# Minibinder design review: a STAS domain-containing protein

The target is a STAS domain-containing protein from Mycobacteriaceae.

Target sequence: MPVASTVQLHVDLPAADEVRRCGRAVFTAQELSDARMLITVQGDVDATNRQELGRFIQRHTRVSKQLILDLTAVDFFGSQAFTALYYVSVQCARRDTDWMVVAGRTVRRVLGICDPHGELPVVAEFGAALARLDHVAKCRHAVAWGE

Starting binder sequence: NSEFLKNLSKEDREEIEKFQKELQELDKIFSALFEEFMRVKERKKKLKKKDSEKNKKLEKELKILRKELRRVILEMVDLFFDKFEFEDEIEARQ

Predicted structure:
């Protein structure tokens, strides 16, 4: 099964700008627009690859104002892999990057234990992430011009 | 990156190994807390309605374990930042 060469996204999107295999996971990065980056993770995220996931996300969000982190194709999400999400949260806050996590059942089980108060910006569906980021962008634009 | 590792001074290599050892110790603590959380949660799930005092006791234990899990998570994240910043400083020297 050629995981690294073929990635099925739940939305028809252009081909990935970068694909990286790290341990038992495949990370993809794809620019949806000049301001919006999509990062998709497939496979297993655990202690062996969580730091590289953080670096991969950081590399691909340096100039992007918005990030969608799609974890719906994650087969295994180790409890320590949660630290990668929190690291991304801090990096996004430092860079003033708006972001959303799209989480399937596997990741949501870990979040129910590790992020019970919902500090991470998580939605269950890709379309909800788009709608939320569109709303935030409109709010930022209104504030900037209202000043 | 093996090229990055080959160019490290002894002192820089020792500092990176210290970060890795500390992360490994935190991983062990996190795993133990997570397993205990799951055990207590399973016990609570099996309680009958008439066991309200036991239910309250187990819920209090879950709250304590969640707080400890969060503390360990934040320590690991702080250590990630420190390690990445140190590695960036090394790379900038080269």
């Amino acid at each position: 099964m050629p995981v690294a060469s073929t990635v099925q996204l739940h939305v028809d999107l252009p081909a990935a700008d970068e694909v990286r295999r790290c341990g038992r996971a495949v990370f993809t990065a794809q620019e949806l627009s000049d301001a919006r980056m999509l990062i998709t993770v497939q496979g297993d995220v655990d202690a062996t690859n969580r730091q590289e996931l953080g670096r991969f996300i950081q590399r691909h969000t340096r100039v992007s104002k918005q990030l969608i982190l799609d974890l719906t194709a994650v087969d295994f999400f180790g409890s320590q892999a949660f630290t990668a999400l929190y690291y991304v949260s801090v990096q996004c806050a430092r860079r003033d990057t708006d972001w959303m996590v799209v989480a399937g059942r596997t990741v949501r089980r870990v979040l129910g234990i590790c992020d019970p108060h919902g500090e991470l910006p998580v939605v269950a569906e890709f379309g909800a992430a788009l709608a939320r980021l569109d709303h935030v962008a409109k709010c930022r634009h209104a504030v900037a011009w209202g000043e | 990156n093996s090229e990055f590792l080959k160019n490290l001074s002894k002192e820089d290599r020792e500092e990176i190994e210290k970060f890795q050892k500390e992360l490994q110790e935190l991983d062990k603590i996190f795993s133990a807390l997570f397993e205990e959380f799951m055990r207590v949660k399973e016990r609570k799930k099996k309680l009958k309605k008439k066991d309200s005092e036991k239910n309250k006791k187990l819920e209090k234990e879950l709250k304590i374990l969640r707080k400890e899990l969060r503390r360990v998570i934040l320590e690991m994240v702080d250590l990630f930042f420190d390690k990445f910043e140190f590695e960036d400083e090394i790379e900038a020297r080269q």

Every structure and outcome here comes from a prediction model, and none has been measured in an experiment.

## 1. L69M

Leu69, in the binder's third helix, only grazes the target's Ile113. L69M leaves a much stronger predicted binder and becomes the baseline. Met69 holds no steady contact with the target, although the binder's neighbouring Arg70 gains a hydrogen bond to the target's Tyr86. The flexible methionine may let the helix settle better, but the contacts do not account for so large a gain.

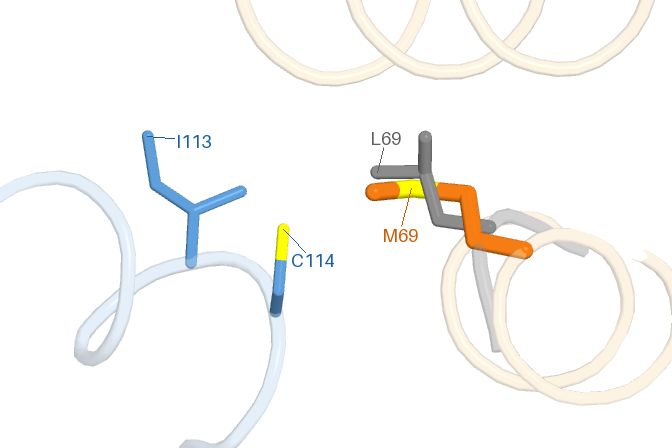
L69M near the target's Ile113 and Cys114, with the old side chain in gray, the new one in orange and target residues in blue. Throughout, dashed lines are the polar contacts of just the one model drawn; the text goes by what most predictions agree on, which may be fewer bonds.

## 2. R70K

The binder's Arg70 hydrogen-bonds to the target's Tyr86 and forms a salt bridge with Glu119. The computed verdict on R70K is that it stabilizes binding, so it is carried forward. Lys70 keeps the salt bridge and rests against Tyr86 instead of hydrogen-bonding to it. Lysine's slimmer chain probably suits the aromatic ring while still delivering a positive charge to the glutamate.

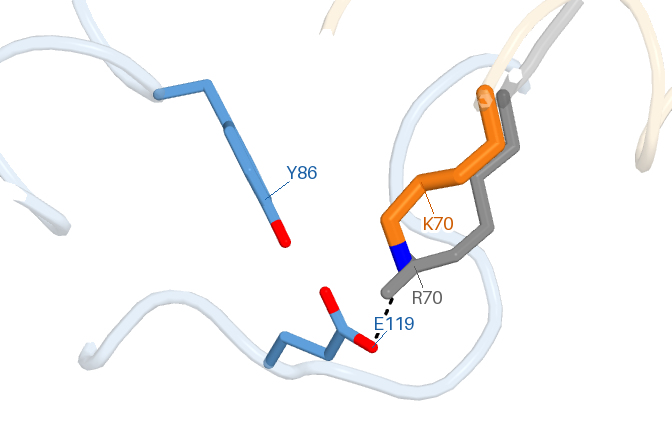
R70K beside the target's Tyr86 and Glu119.

## 3. D27L/M76G

Asp27, in the binder's second helix, forms a salt bridge with the target's Arg50 and also meets Gln80, while the binder's Met76 lies against the target's Thr83. The D27L/M76G variant's predicted affinity sinks far below the baseline, and it is dropped. No reliable bound arrangement emerges. Leucine cannot pair with arginine, and glycine both removes a packing side chain and tends to weaken a helix, so either replacement could be responsible.

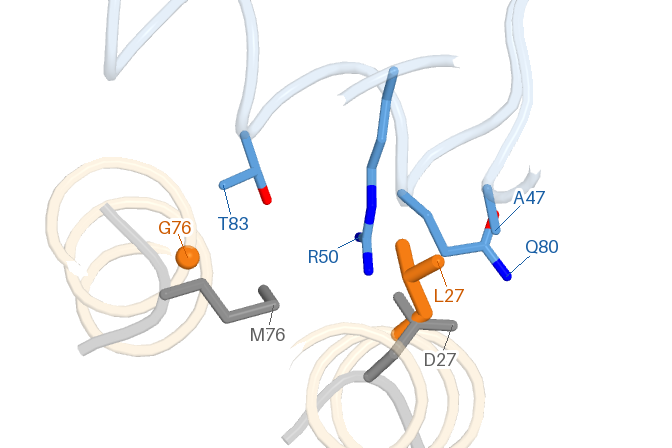
D27L/M76G laid onto the earlier design's pose, with the target's Ala47, Arg50, Gln80 and Thr83.

## 4. R66K/L74I

In the binder's third helix, Arg66 leans on the target's loop residue Pro116, and Leu74 on its Tyr86. The R66K/L74I form is predicted to grip the target far less tightly, so the baseline stands. Lys66 only skims Pro116 and His117, and Ile74 loses steady contact. A new contact between the binder's Phe84 and the target's Gly54 does not compensate. Both replacements look conservative, but lysine is shorter than arginine and isoleucine branches closer to the backbone than leucine, so each may fall short of its partner.

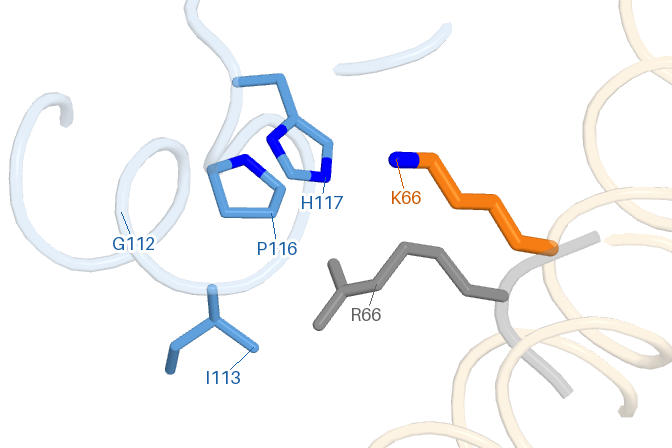
R66K near the target's Gly112, Ile113, Pro116 and His117.

## 5. F81M/E87R

The binder's Phe81 nestles among the target's Tyr87, Val90, Gln91 and Arg94, and its Glu87 forms a salt bridge with the target's Arg55. Set against the baseline, F81M/E87R is far inferior in modelled binding and is discarded. The binder can no longer be placed with confidence. Losing the broad aromatic ring and turning an attractive charge pair into a repulsive one are both plausible causes, which this design cannot separate.

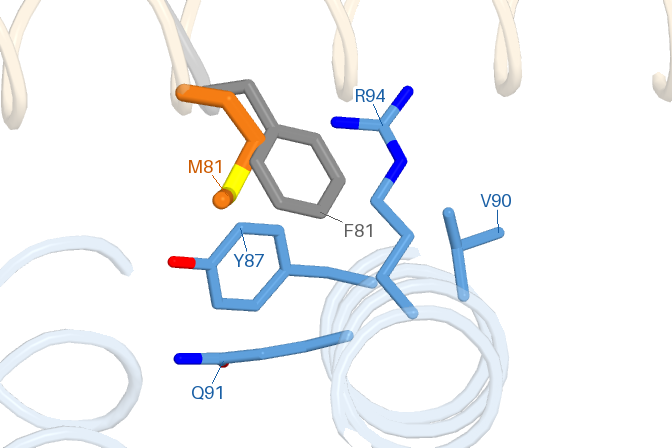
F81M among the target's Tyr87, Val90, Gln91 and Arg94.

## 6. S31V/K83G

The binder's Ser31 hydrogen-bonds to the target's Gln80, while its Lys83 just brushes the target's Gln51. With S31V/K83G, the binder is expected to bind much more loosely, and neither replacement is kept. Val31 still touches Gln80 but has no hydroxyl to offer, and Gly83 makes no lasting contact. The cost may come from the missing hydrogen bond, from glycine loosening the third helix, or from both.

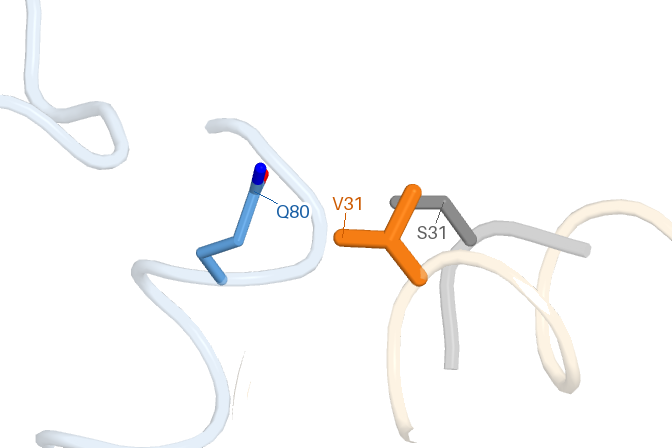
S31V beside the target's Gln80.

## 7. F34Y

Phe34, in the binder's second helix, sits against the target's Ser79, Ile113 and Cys114. F34Y leaves a much weaker predicted binder, and the baseline is unchanged. Tyr34 retains only Ile113, and the binder's Met38 loses its own contact with that residue. The added hydroxyl is the sole change, which suggests a snug, largely nonpolar site with little room for a polar extension of the ring.

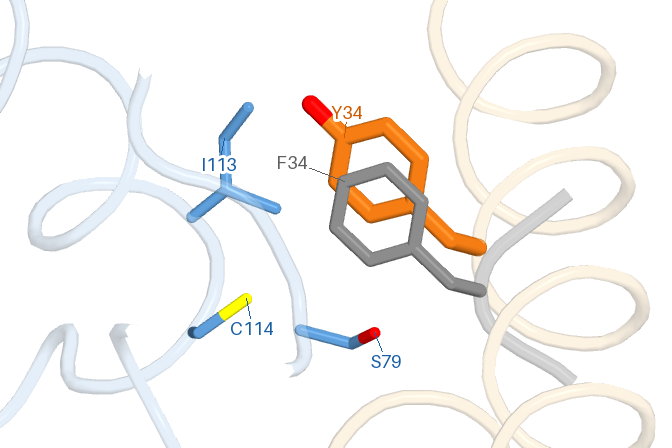
F34Y with the target's Ser79, Ile113 and Cys114.

## 8. M38L/K41H

Further along the binder's second helix, Met38 touches the target's Ile113, and Lys41 has no stable partner on the target. M38L/K41H is computed to stabilize binding and becomes the baseline. Leu38 reaches both Ile113 and Cys114, and His41 joins it on Ile113. Elsewhere, the binder's Lys83 and Phe84 gain contact with the target's Gln51. Fuller coverage of the nonpolar patch around Ile113 is a likely reason, though the credit belongs to the pair.

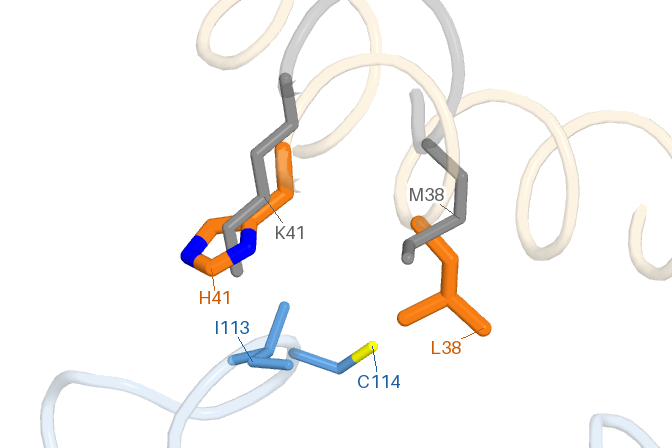
M38L/K41H beside the target's Ile113 and Cys114.

## 9. M76R/D88Q

The binder's Met76 rests on the target's Thr83, and its Asp88 forms a salt bridge with the target's Arg55. Predicted affinity for M76R/D88Q falls far below the baseline, so the pair is set aside. Arg76 brings a positive charge close to the target's Arg50, and Gln88 has no steady contact. The binder's Val77 also leaves the target's Tyr86, and its Phe80 leaves Arg50 and Gln51. Added repulsion and lost attraction probably combine to unseat this stretch of helix.

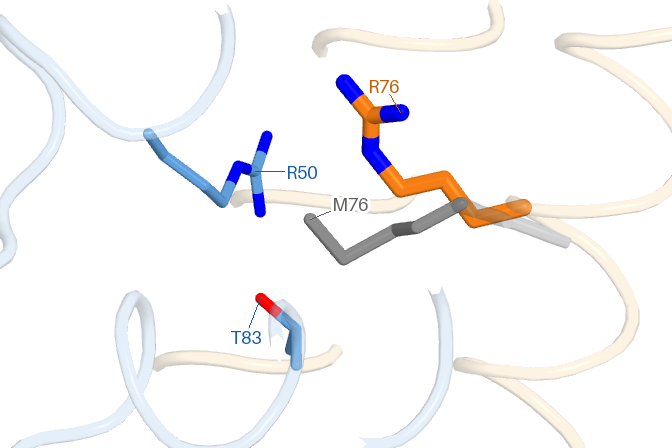
M76R near the target's Arg50 and Thr83.

## 10. F30L/F34V

The binder's Phe30 covers the target's Ser79, Phe82 and Thr83, while its Phe34 covers Gly78, Ser79, Phe82 and Cys114. The F30L/F34V form has a far weaker modelled grip and is not retained. The prediction yields no trustworthy complex. Both new side chains are hydrophobic but smaller, suggesting that this surface needs the bulk or flat shape of at least one of the rings.

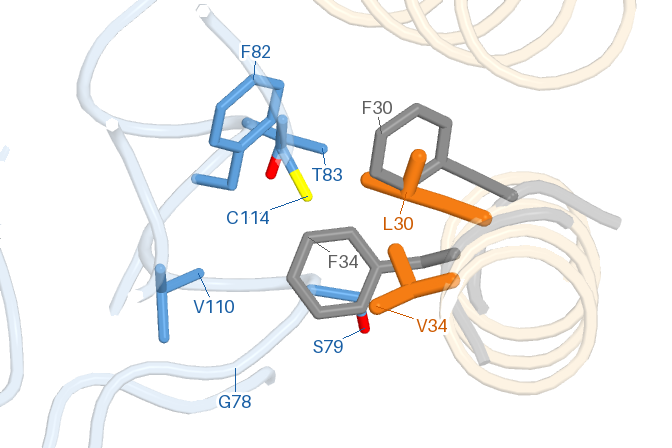
F30L/F34V laid onto the earlier design's pose, with the target's Gly78, Ser79, Phe82, Thr83, Val110 and Cys114.

## 11. H41E/R66Q

The binder's His41 contacts the target's Ile113, and its Arg66 contacts the target's Pro116. Compared with the baseline, H41E/R66Q shows superior predicted binding and takes its place. Glu41 gives up Ile113 and lightly touches the target's Arg109. Gln66 keeps Pro116 and adds a hydrogen bond to the backbone of Ile113.

The second helix also adjusts: the binder's Phe30 moves from the target's Phe82 and Thr83 to Gln80 and Cys114, and its Ser31 switches its hydrogen bond from Ser79 to Gln80. The new backbone bond is an appealing explanation, but an acid near Arg109 may help too.

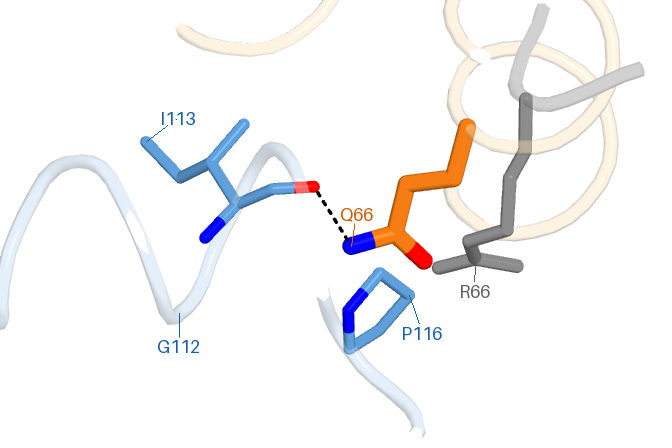
R66Q beside the target's Gly112, Ile113 and Pro116.

## 12. R43K

Arg43, in the binder's second helix, has no sustained contact with the target. R43K is expected to bind about as well as the baseline and is not adopted. Lys43 likewise finds no partner, as might be expected when one basic residue replaces another away from the interface.

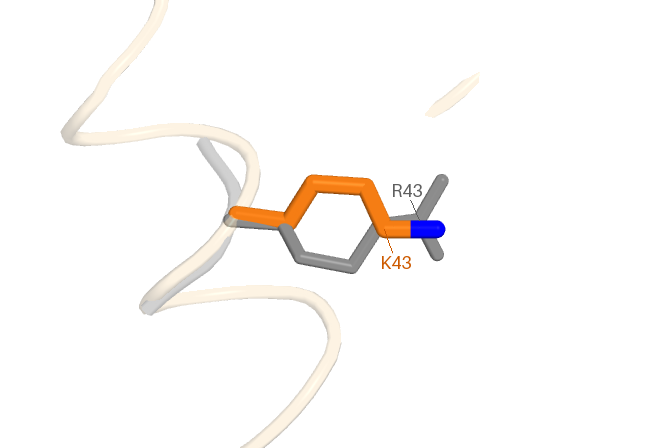
R43K, with no target residue close enough to be drawn.

## 13. F84M

The binder's Phe84 lies against the target's Gln51, Arg55 and Tyr87. F84M leaves a weaker predicted binder, so phenylalanine stays. Met84 keeps those partners and adds a backbone hydrogen bond to Arg55. The binder's Glu87 gains a hydrogen bond to Gln51 while its Gln20 loses one, and its Phe80 comes away from the target's Thr83. A flat ring probably fits against arginine and tyrosine better than a flexible chain, even when both touch the same residues.

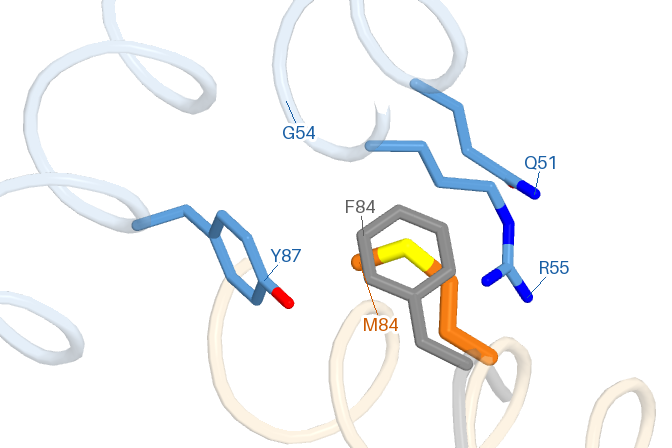
F84M among the target's Gln51, Gly54, Arg55 and Tyr87.

## 14. Q66Y

The binder's Gln66 hydrogen-bonds to the backbone of the target's Ile113 and rests against Pro116. The computed verdict on Q66Y is that it destabilizes binding, and Gln66 is retained. Tyr66 lies against Pro116 and the target's His117 but loses the hydrogen bond, while the binder's Phe30 and Ser31 revert to the partners they had before design 11. This supports a role for the backbone bond, which extra aromatic contact apparently cannot replace.

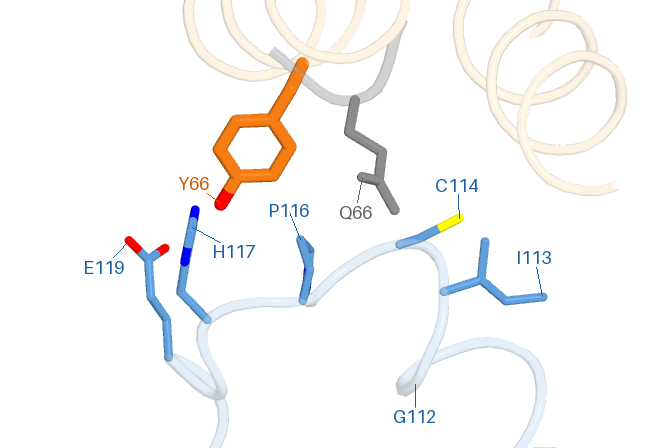
Q66Y with the target's Gly112, Ile113, Cys114, Pro116, His117 and Glu119.

## 15. E14A/K83L

The binder's Glu14 makes no steady contact with the target, while its Lys83 now hydrogen-bonds to the target's Gln51. The E14A/K83L variant's predicted affinity stays roughly level with the baseline, which is kept. Ala14 remains out of contact, and Leu83 only grazes Gln51. The binder's Ile73 and Phe84 pick up the target's Thr83 and Gly54 respectively, while its Phe30 loses Cys114. The lysine's hydrogen bond seems dispensable, or else these shifts offset its loss.

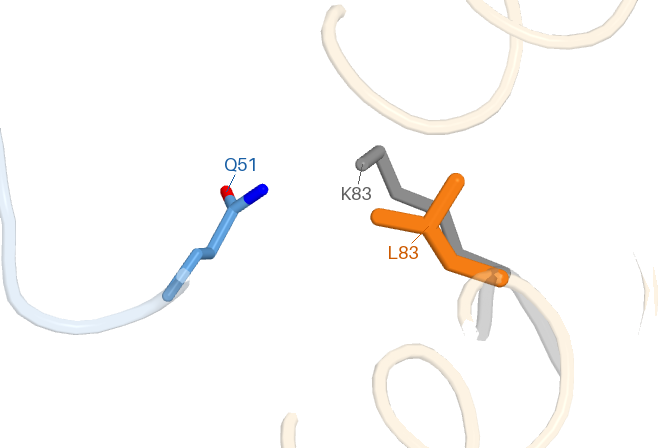
K83L beside the target's Gln51.

## What the predictions favor

The best design overall is design 11, which carries M38L/K41E/R66Q/L69M/R70K relative to the start. It is predicted to bind far better than the starting binder, and its interface is modelled with confidence.

Final binder sequence: NSEFLKNLSKEDREEIEKFQKELQELDKIFSALFEEFLRVEERKKKLKKKDSEKNKKLEKELKILQKEMKRVILEMVDLFFDKFEFEDEIEARQ

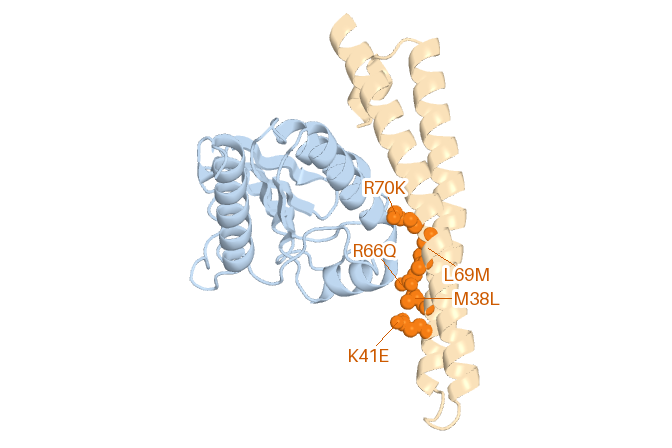
The whole final complex, with the target in pale blue, the binder in pale orange and side chains that differ from the start as orange spheres.

The predictions favor large nonpolar side chains on both contacting helices. On the binder's second helix, Phe30, Phe34 and Phe37 cover the target's surface around Ser79, Ile113 and Cys114. On its third, Ile73, Leu74, Met76 and Val77 span the target's Phe82, Thr83, Tyr86 and Tyr87, and Phe80, Phe81 and Phe84 surround Tyr87. Single replacements directly support phenylalanine at binder positions 34 and 84 and methionine at 69, which touches Ile113 in the final model. Leu38 arrived as part of a favorable pair.

Around this core, the models favor matched polar partners: the binder's Gln66 for the target's Ile113 backbone, Lys70 for Tyr86 and Glu119, and Ser31 for Gln80. The target's arginines appear to want acids, with the binder's Asp27 facing Arg50 and its Glu87 and Asp88 facing Arg55. Binder positions 14, 43 and 83 look more tolerant, though not necessarily of glycine.

The clearest things to avoid in these predictions are tyrosine at binder position 34 or 66 and methionine at 84. Paired replacements also warn, less specifically, against shrinking the other aromatic residues, changing Leu74 to isoleucine, putting glycine in the third helix, and removing acids or adding positive charge opposite the target's Arg50 and Arg55.